The target is a YafQ family toxin of a type II toxin-antitoxin system from Pseudomonadota: MPRSSDFTKQFLKDWKRLNVSGRYDMAKLKAVMLLLIANDATLPAQFRDHELAGEWRDHRECHIGGDFLLIYRLDETDNLVVFTRTGTHSELFR

The starting antibody Fv, its heavy chain (HC) and light chain (LC) each numbered sequentially, is: VH: QVQLVQSGAEVKKPGSSVKVSCKASGGTSFSPHIHWVRQAPGQGLEWIGRINLYSGVANYNQKFKGRATITADKSTSTAYMELSSLRSEDTAVYYCARDAGFLSGLFAYWGQGTLVTVSS VL: QIQLTQSPSSLSASVGDRVTITCSASSSDGIIYWYQQKPGKAPKAWIYYDDDLESGVPSRFSGSGSGTDYTLTISSLQPEDFATYYCQQKEEVLYTFGGGTKVEIK

Modelled complex:
């Protein structure tokens, strides 16, 4: 069953920054986001989807490509995915 | 081409309920939500809530929790908004609206509006 | 309760004037959208993502702001710009409209 989707203000800023740079495969990011919205299966193993800990508890991370990450959270009660951040490891984790 | 067609105008007595329909056509796979917005005569816009047409999950403005019920029939791509315990202050044009697309949040498509008049 | 305070509630201006409308949110976590509405019509999407113009919106319109304070500016008011403008905040699944600003001919 498809999920509702939303995004944070910082995710929108991240998206705009990455898109303007022209250095990132934004089409692949969109494809992964659509897989998470569709919710027909777990993400393919190549995206190395996993839970985060610490300040990012309740969030998950997957790898769109090399140093190109997507951070999101799932609200299972509301059947909702919230796209939280995207960018490089150094941008998102210091 | 996205279209939203609403049910016709209604005249209701205080204390009754009204159910307005919104049929979506020409839809987009990226925008599953139908929003309900009302506007009293001479007043501003007021968001009532939304529903995901596929999952049936609804979210509400806290002001309307307990009186508004938003539902959907995905087989006909139709959303419904029911408002109970009507008062004269509920006289308004009720709009449905739909998101523009991927990562939008913008209400780009609006129904024609349904006038609900509550008078004794 | 999340509130979105829009000011002024109305203003009178002449063609060619610079017009500024403000929108103050109770939370900085939301995204601001703007709509134009003419009498008897449904609202039209105008500005999204705080400052991006919708297709077909004239370049004399601009959005700006950050945190809780946002503005819609019309650099040189035209006859077709007389309308009511609404800001709207999106915070995840919840939405709130401002009270509106009616732009009238002087």
């Amino acid at each position: 069953m498809p999920r509702s989707s939303d995004f944070t203000k910082q995710f929108l800023k991240d998206w705009k920054r990455l898109n303007v740079s022209g250095r990132y495969d934004m089409a692949k990011l969109k494809a992964v986001m659509l897989l998470l919205i569709a919710n027909d299966a777990t993400l393919p193993a190549q995206f190395r989807d996993h839970e985060l800990a610490g300040e990012w508890r309740d969030h998950r991370e997957c790898h769109i490509g090399g140093d190109f990450l997507l951070i999101y959270r799932l609200d299972e009660t509301d059947n909702l995915v919230v796209f939280t951040r995207t960018g490089t490891h150094s941008e998102l984790f210091r | 081409q996205v279209q939203l067609v609403q049910s016709g105008a209604e005249v209701k007595k205080p204390g009754s309920s009204v159910k307005v329909s919104c049929k979506a056509s020409g839809g987009t796979s990226f925008s599953p939500h139908i929003h309900w917005v009302r506007q009293a005569p001479g007043q501003g816009l007021e968001w009532i809530g939304r529903i995901n047409l596929y999952s049936g999950v609804a979210n509400y403005n806290q002001k309307f929790k307990g009186r508004a019920t938003i539902t959907a029939d995905k087989s006909t791509s139709t959303a419904y908004m029911e408002l109970s315990s009507l008062r004269s202050e509920d006289t308004a044009v009720y709009y449905c609206a739909r998101d523009a697309g991927f990562l939008s949040g913008l209400f780009a498509y609006w129904g024609q509006g349904t006038l609900v008049t509550v008078s004794s | 309760q999340i509130q979105l305070t829009q000011s002024p509630s109305s203003l009178s201006a002449s063609v060619g004037d610079r017009v500024t409308i403000t929108c103050s949110a109770s939370s900085s976590d939301g995204i601001i959208y703007w709509y134009q509405q003419k009498p008897g019509k449904a609202p039209k999407a105008w500005i999204y993502y705080d400052d991006d113009l919708e297709s077909g919106v004239p370049s004399r319109f601009s959005g700006s702001g950050s945190g809780t304070d946002y503005t819609l500016t019309i650099s040189s008011l035209q006859p077709e710009d007389f309308a009511t403008y609404y800001c709207q905040q999106k915070e995840e699944v919840l939405y709130t409209f401002g009270g509106g600003t009616k732009v009238e001919i002087k």

All structures and binding outcomes here are computed predictions rather than measurements.

## HC Arg50 and LC Lys90

What happens when two positive side chains turn aromatic, with HC p.Arg50Tyr and LC p.Lys90Tyr? The mutant is predicted to bind far worse than its parent, the best design so far, which stays in place until a mutant beats it.

Both original residues form salt bridges with target Asp6, and LC Lys90 also rests against target Phe7. The mutant cannot be placed reliably, so lost charge pairing is only a plausible explanation.

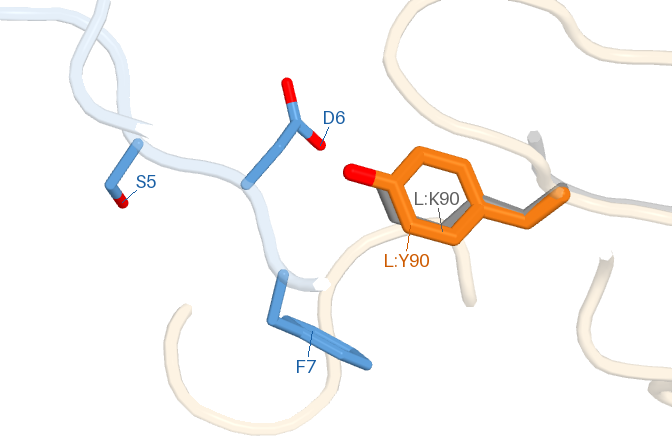
LC p.Lys90Tyr is laid onto the parent's pose near target Ser5, Asp6 and Phe7, with the old side chain gray, the new one orange and the target blue. Each close-up shows one of several predicted models, with close polar atoms joined by dashes; the description keeps to bonds found in a majority of the models.

## HC Phe30 and LC Ile31

Can hydrophobic residues change size, as in HC p.Phe30Leu and LC p.Ile31Trp? This pair is predicted to be harmful.

In the parent, HC Phe30 lies against target Leu34, while LC Ile31 fits among target Phe7, Lys9 and Leu12. Tryptophan may be too bulky there, but the mutant has no dependable pose to confirm it.

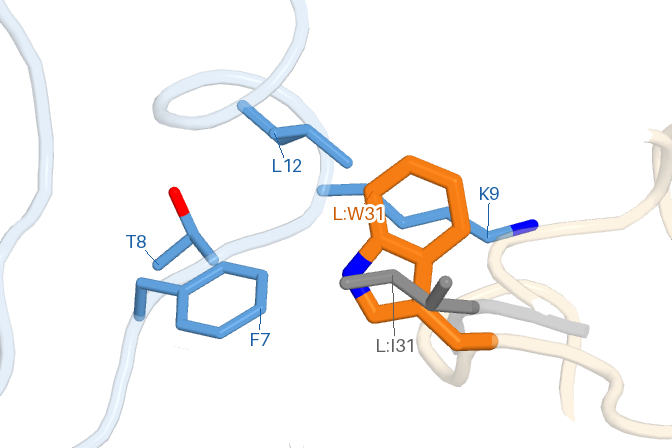
LC p.Ile31Trp is shown with target Phe7, Thr8, Lys9 and Leu12.

## HC Gly101 and LC Glu92

What if one loop loses a glycine and another gains one, through HC p.Gly101Ser and LC p.Glu92Gly? The mutant scores above the parent, and both mutations are carried forward.

HC position 101 has no steady target contact either way. LC Glu92 gives up a salt bridge with target Arg73, leaving a glycine that grazes target Asp6. HC Arg50 also loses its bridge to target Asp6, and HC Leu103 its packing against target Trp15 and Met33. These losses do not explain the gain.

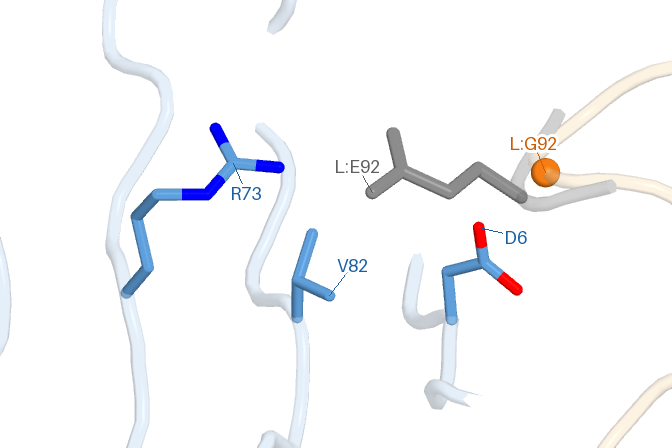
LC p.Glu92Gly appears beside target Asp6, Arg73 and Val82.

## HC Ser104 and LC Val93

How does the new parent take HC p.Ser104Pro with LC p.Val93Ile? Predicted binding is much worse.

HC Ser104 hydrogen-bonds to the backbone of target Ser5. Proline, having no hydroxyl, leans on target Phe7 instead. LC position 93 loses its faint touch on target Asp6, HC Leu103 leaves target Phe7, and LC Tyr49 loses its backbone hydrogen bond with target Lys16. The new packing may not repay these losses.

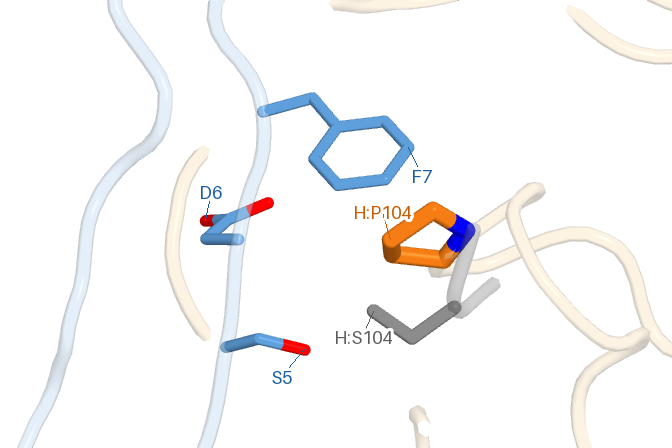
HC p.Ser104Pro is drawn with target Ser5, Asp6 and Phe7.

## HC Tyr54 and HC Ser104

What about two aliphatic side chains, from HC p.Tyr54Ile and HC p.Ser104Leu? By the model, this mutant is less likely to bind.

HC position 54 only brushes target Pro2 before and after. HC Leu104 trades the hydrogen bond to target Ser5 for contact with target Phe7, which HC Leu103 loses, and HC Phe30 parts from target Leu34. The serine's bond seems worth keeping in this parent.

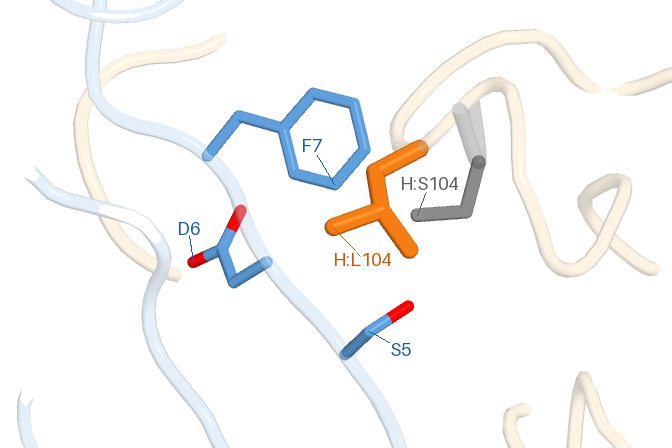
HC p.Ser104Leu is shown near target Ser5, Asp6 and Phe7.

## HC Ser104 and LC Asp52

How does HC p.Ser104Pro fare when paired with LC p.Asp52Glu? The combination scores below the parent.

HC Pro104 lies against target Ser5 and Phe7 but lacks the serine's hydrogen bond. The longer LC Glu52 only skims target Lys16, where aspartate makes a salt bridge. Either polar loss could account for the decline.

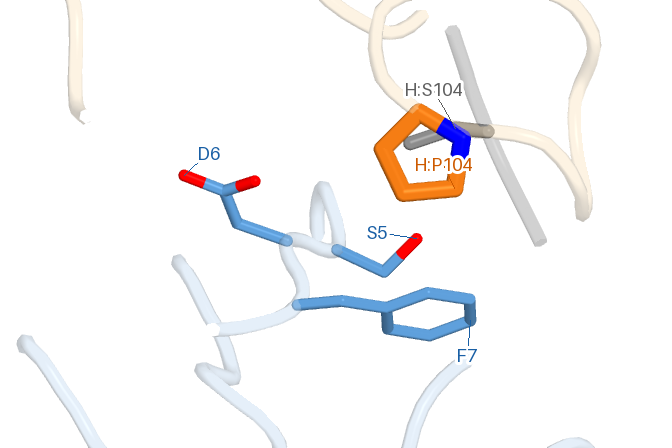
HC p.Ser104Pro appears alongside target Ser5, Asp6 and Phe7.

## HC His33 and LC Gly92

Do small polar residues suit the interface, as with HC p.His33Ser and LC p.Gly92Asn? Together they are predicted to be harmful.

HC His33 lightly touches target Ser4 and Ser5, whereas the shorter serine holds no steady contact. LC Asn92 grazes target Asp6 just as glycine does. Such small differences leave the cause unclear.

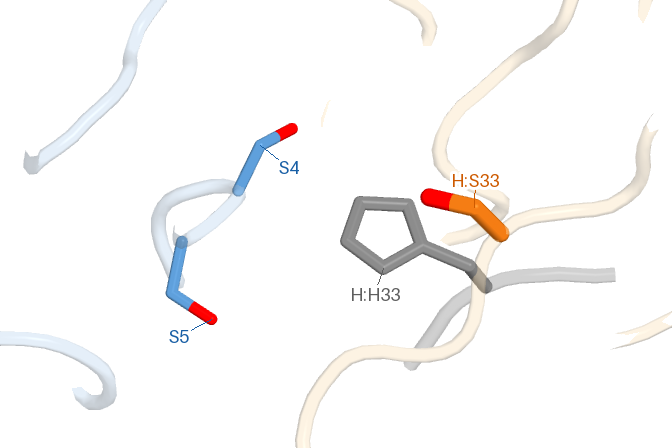
HC p.His33Ser is drawn beside target Ser4 and Ser5.

## HC Phe30 and LC Lys90

What follows from removing one ring and adding another, with HC p.Phe30Gly and LC p.Lys90Phe? The model finds binding far less likely.

No trustworthy pose emerges. Still, glycine has no side chain to lay against target Leu34, and phenylalanine cannot form a salt bridge with target Asp6. Both aromatic replacements of LC Lys90 accompany large drops, suggesting that its charge matters, though neither is made alone.

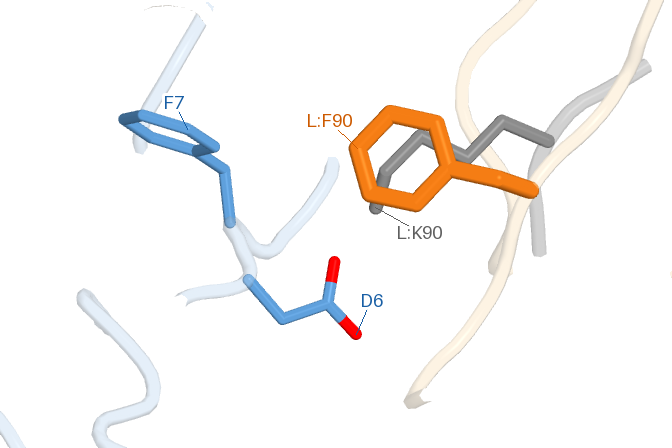
LC p.Lys90Phe is shown with target Asp6 and Phe7.

## HC His33 and LC Asp52

What do the acidic replacements HC p.His33Asp and LC p.Asp52Glu do? They are predicted to be helpful, and this mutant becomes the parent.

HC Asp33 turns a glancing contact into a hydrogen bond with target Ser4, whose hydroxyl suits a carboxylate. Nearby, HC Arg50 gains a hydrogen bond to the same serine, HC Asn52 gains one to the backbone of target Pro2, and HC Pro32 settles against that proline. LC Glu52 keeps the salt bridge with target Lys16 and adds packing. The richer polar network plausibly contributes, though the result belongs to the pair.

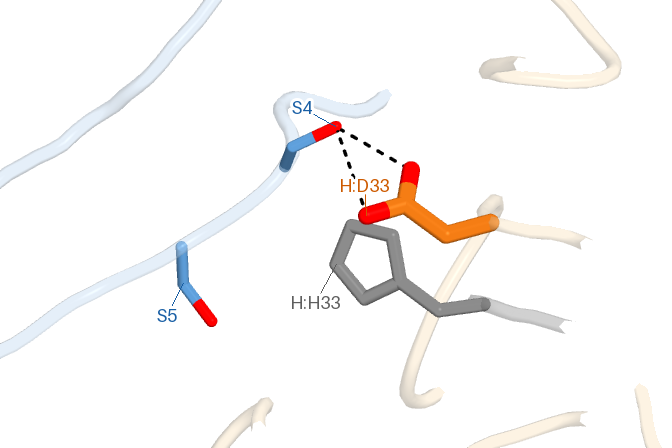
HC p.His33Asp appears with target Ser4 and Ser5.

## HC Asn52 and LC Glu91

Is there room for two tyrosines, from HC p.Asn52Tyr and LC p.Glu91Tyr? The mutant scores far below the parent.

HC Tyr52 presses on target Ser4 and Leu80, giving up the asparagine's hydrogen bonds to target Pro2 and Ser4. LC position 91 loses a faint contact with target Asp6. The binder shifts, HC Asp33 and HC Arg50 release target Ser4, and HC Pro32 leaves target Pro2. A bulky ring probably disrupts this compact network.

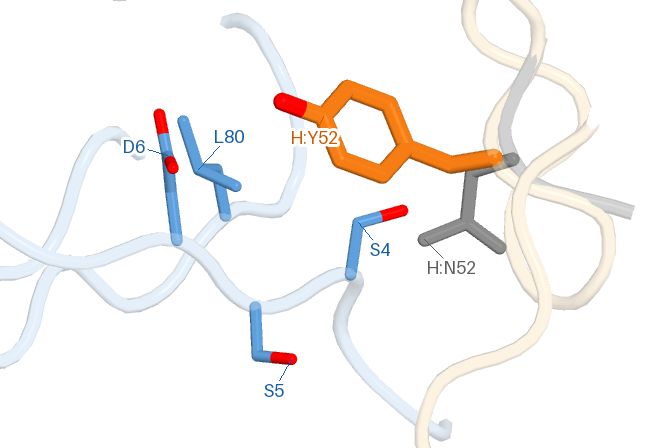
HC p.Asn52Tyr is shown near target Ser4, Ser5, Asp6 and Leu80, with the parent laid onto the new pose.

## HC Phe30 and LC Val93

Do modest enlargements such as HC p.Phe30Tyr and LC p.Val93Ile matter? They are predicted to be harmless but no improvement, so the parent stays.

HC Tyr30 reaches target Leu34, which phenylalanine does not steadily contact in this parent. LC Ile93 sits against target Asp78 and Leu80, as valine does. LC Gly92 loses a backbone hydrogen bond to target Asp6, perhaps offsetting the added packing.

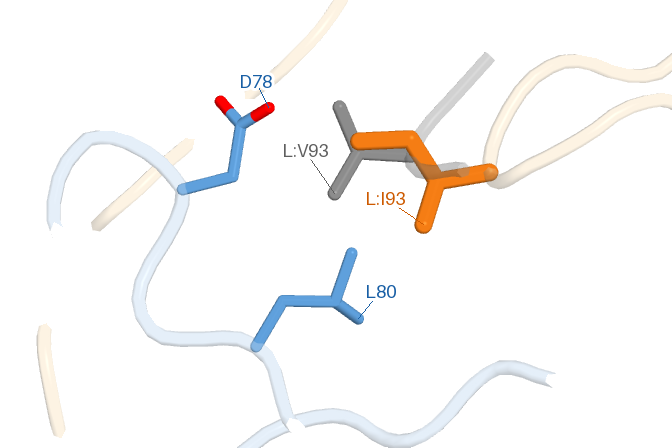
LC p.Val93Ile is drawn with target Asp78 and Leu80.

## HC Pro32 and LC Tyr49

What should we expect from HC p.Pro32Gln with LC p.Tyr49Phe? This mutant is predicted to bind worse.

Both positions keep their contacts: HC Gln32 with target Pro2, and LC Phe49 with target Phe7, Leu12 and Lys16. Elsewhere, HC Asn52 loses its bond to target Ser4, HC Phe102 its packing with target Leu34, and HC Leu103 its packing with target Phe7. The proline's rigidity or the tyrosine's hydroxyl may help position neighboring loops.

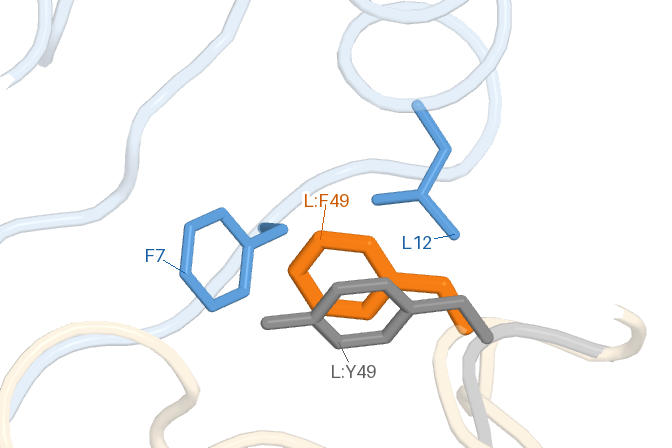
LC p.Tyr49Phe appears beside target Phe7 and Leu12.

## HC Leu103 and LC Tyr49

How does the interface respond to HC p.Leu103Asp and LC p.Tyr49Leu? The pair is predicted to be very harmful.

HC Leu103 rests on target Phe7, whereas aspartate merely brushes target Leu12, and a charge is probably ill suited to this nonpolar patch. LC Leu49 retains target Leu12 but loses target Phe7 and the backbone bond with target Lys16. The binder moves, and although LC Lys90 gains packing against target Phe7, HC Pro32, Asp33 and Arg50 lose their hold on target Pro2 and Ser4.

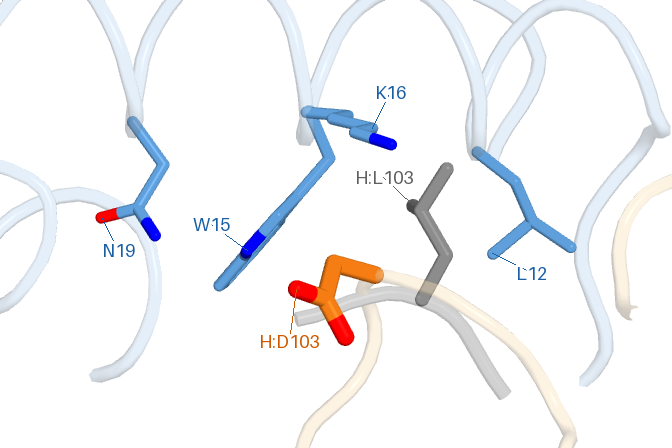
HC p.Leu103Asp is shown with target Leu12, Trp15, Lys16 and Asn19, with the parent laid onto the new pose.

## HC Ser104 and LC Val93 again

What do HC p.Ser104Pro and LC p.Val93Ile do in the present parent? Here the mutant is predicted to bind better, and both mutations are kept.

HC Ser104 now has no steady target contact, so proline adds packing against target Ser5 and Phe7 without costing the serine's hydrogen bond. That may explain the reversal from the earlier parent, which lacks HC Asp33 and LC Glu52. LC Ile93 keeps contact with target Leu80 but not Asp78. The gain comes despite losing the salt bridge from LC Glu52 to target Lys16 and the backbone bond from LC Gly92 to target Asp6.

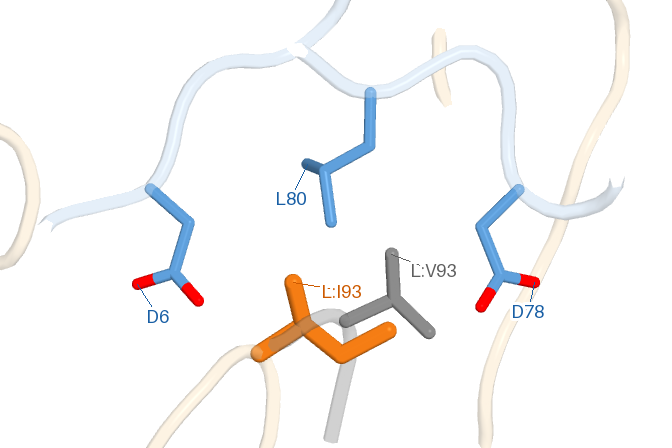
LC p.Val93Ile is drawn near target Asp6, Asp78 and Leu80.

## HC Ser101 and LC Gly30

Does exchanging serine and glycine, through HC p.Ser101Gly and LC p.Gly30Ser, change anything? The mutant scores about level with the parent and is not adopted.

HC position 101 remains without steady contact, though HC Pro104 loses its packing against target Ser5. LC position 30 keeps its hydrogen bond to target Lys9, presumably because a backbone bond needs no particular side chain.

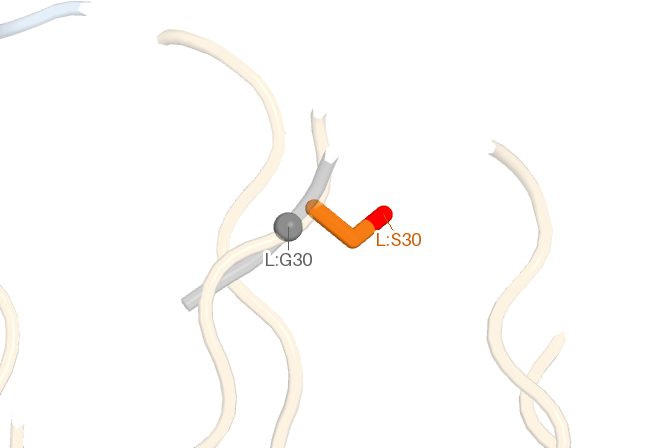
LC p.Gly30Ser is shown with no target residue close enough to draw.

## HC Ser55 and LC Ile93

How about the conservative pair HC p.Ser55Thr and LC p.Ile93Leu? Binding becomes less likely, by the model.

HC Ser55 both touches and hydrogen-bonds to target Asn79. Threonine touches target Met1 and Asn79 but loses the bond. LC Leu93 contacts target Asp78 as well as Leu80, and HC Pro104 reaches target Asp6, yet HC Pro32 leaves target Ser4 and HC Leu103 leaves target Phe7. The added packing apparently cannot replace what is lost.

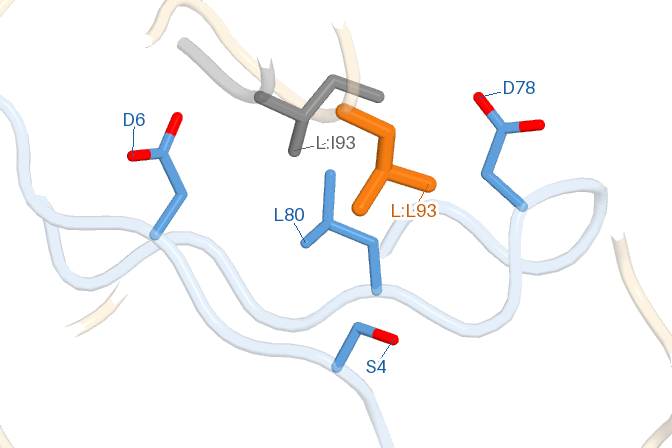
LC p.Ile93Leu appears with target Ser4, Asp6, Asp78 and Leu80.

## HC Leu103 and LC Ile31

What if two aliphatic residues turn polar, with HC p.Leu103Asp and LC p.Ile31Ser? The result scores below the parent.

HC Leu103 nestles against target Phe7, Phe11 and Trp15, while aspartate makes no steady contact. LC Ile31 covers target Phe7, Lys9 and Leu12, while serine only skims the latter two. Other contacts rearrange: LC Glu52 regains its bridge to target Lys16, for example, but HC Phe102 loses target Trp15 and HC Asn52 its bond to target Ser4. Lost hydrophobic packing is the likely cost.

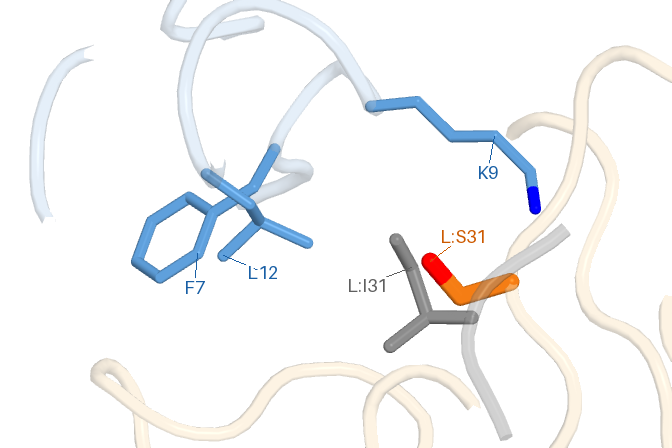
LC p.Ile31Ser is drawn beside target Phe7, Lys9 and Leu12.

## LC Gly30 and LC Glu52

What comes of combining LC p.Gly30Ser with the reversion LC p.Glu52Asp? Predicted binding is essentially unchanged, and the parent is retained.

LC Ser30 preserves the backbone bond to target Lys9, and either acid at LC position 52 only grazes target Lys16. The acid's length seems to matter little in this parent.

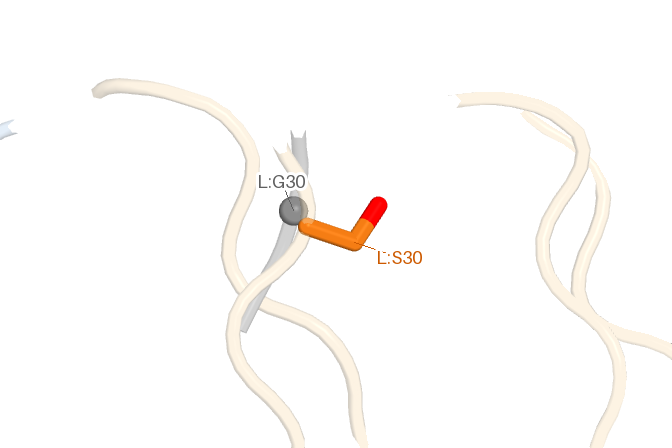
LC p.Gly30Ser appears without target residues, as none is near enough to draw.

## What this target wants from a binder

The best design overall is: VH: QVQLVQSGAEVKKPGSSVKVSCKASGGTSFSPDIHWVRQAPGQGLEWIGRINLYSGVANYNQKFKGRATITADKSTSTAYMELSSLRSEDTAVYYCARDASFLPGLFAYWGQGTLVTVSS VL: QIQLTQSPSSLSASVGDRVTITCSASSSDGIIYWYQQKPGKAPKAWIYYDDELESGVPSRFSGSGSGTDYTLTISSLQPEDFATYYCQQKEGILYTFGGGTKVEIK

It carries HC p.His33Asp, p.Gly101Ser and p.Ser104Pro, with LC p.Asp52Glu, p.Glu92Gly and p.Val93Ile. It is predicted to bind far better than the starting design, with a confidently modelled interface.

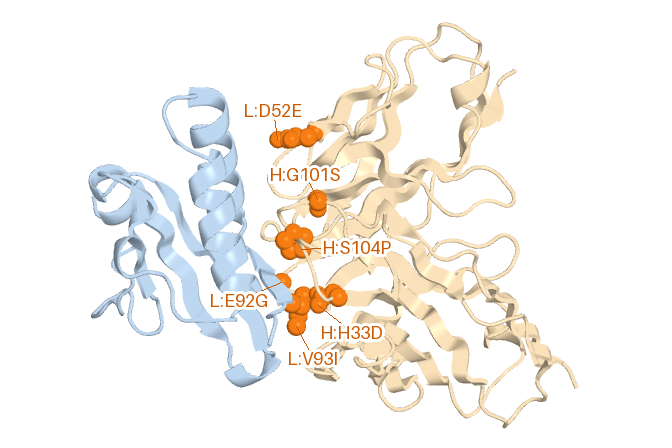
The final complex shows the target in pale blue, the binder in pale orange and the side chains that differ from the start as orange spheres.

The predictions favor hydrophobic side chains over the target's helices and neighboring Phe7. HC Phe102 covers target Trp15, Lys30, Met33 and Leu34, with HC Phe30 also on Leu34. HC Leu103 meets target Phe7, Phe11 and Trp15, while LC Ile31 and LC Tyr49 share target Leu12.

Near the target's N terminus, they favor closely fitted hydrogen bonding, with HC Asp33, Arg50 and Asn52 converging on target Ser4, and HC Pro32 packed alongside. HC Ser55 bonds to target Asn79, and LC Ile93 lies against target Leu80. Complementary charges complete the interface: LC Lys90 with target Asp6, LC Asp50 with target Lys9, and LC Asp51 with target Lys16.

Because the mutations come in pairs, advice on single positions is inferred. The predictions disfavor aromatics at LC position 90 and HC positions 50 and 52, aspartate at HC position 103, and either tryptophan or serine at LC position 31. They tolerate glycine or serine at HC position 101 and LC position 30. They favor proline at HC position 104 only in a parent where the network around target Ser4 is in place and HC Ser104 has no hydrogen bond with the target to lose.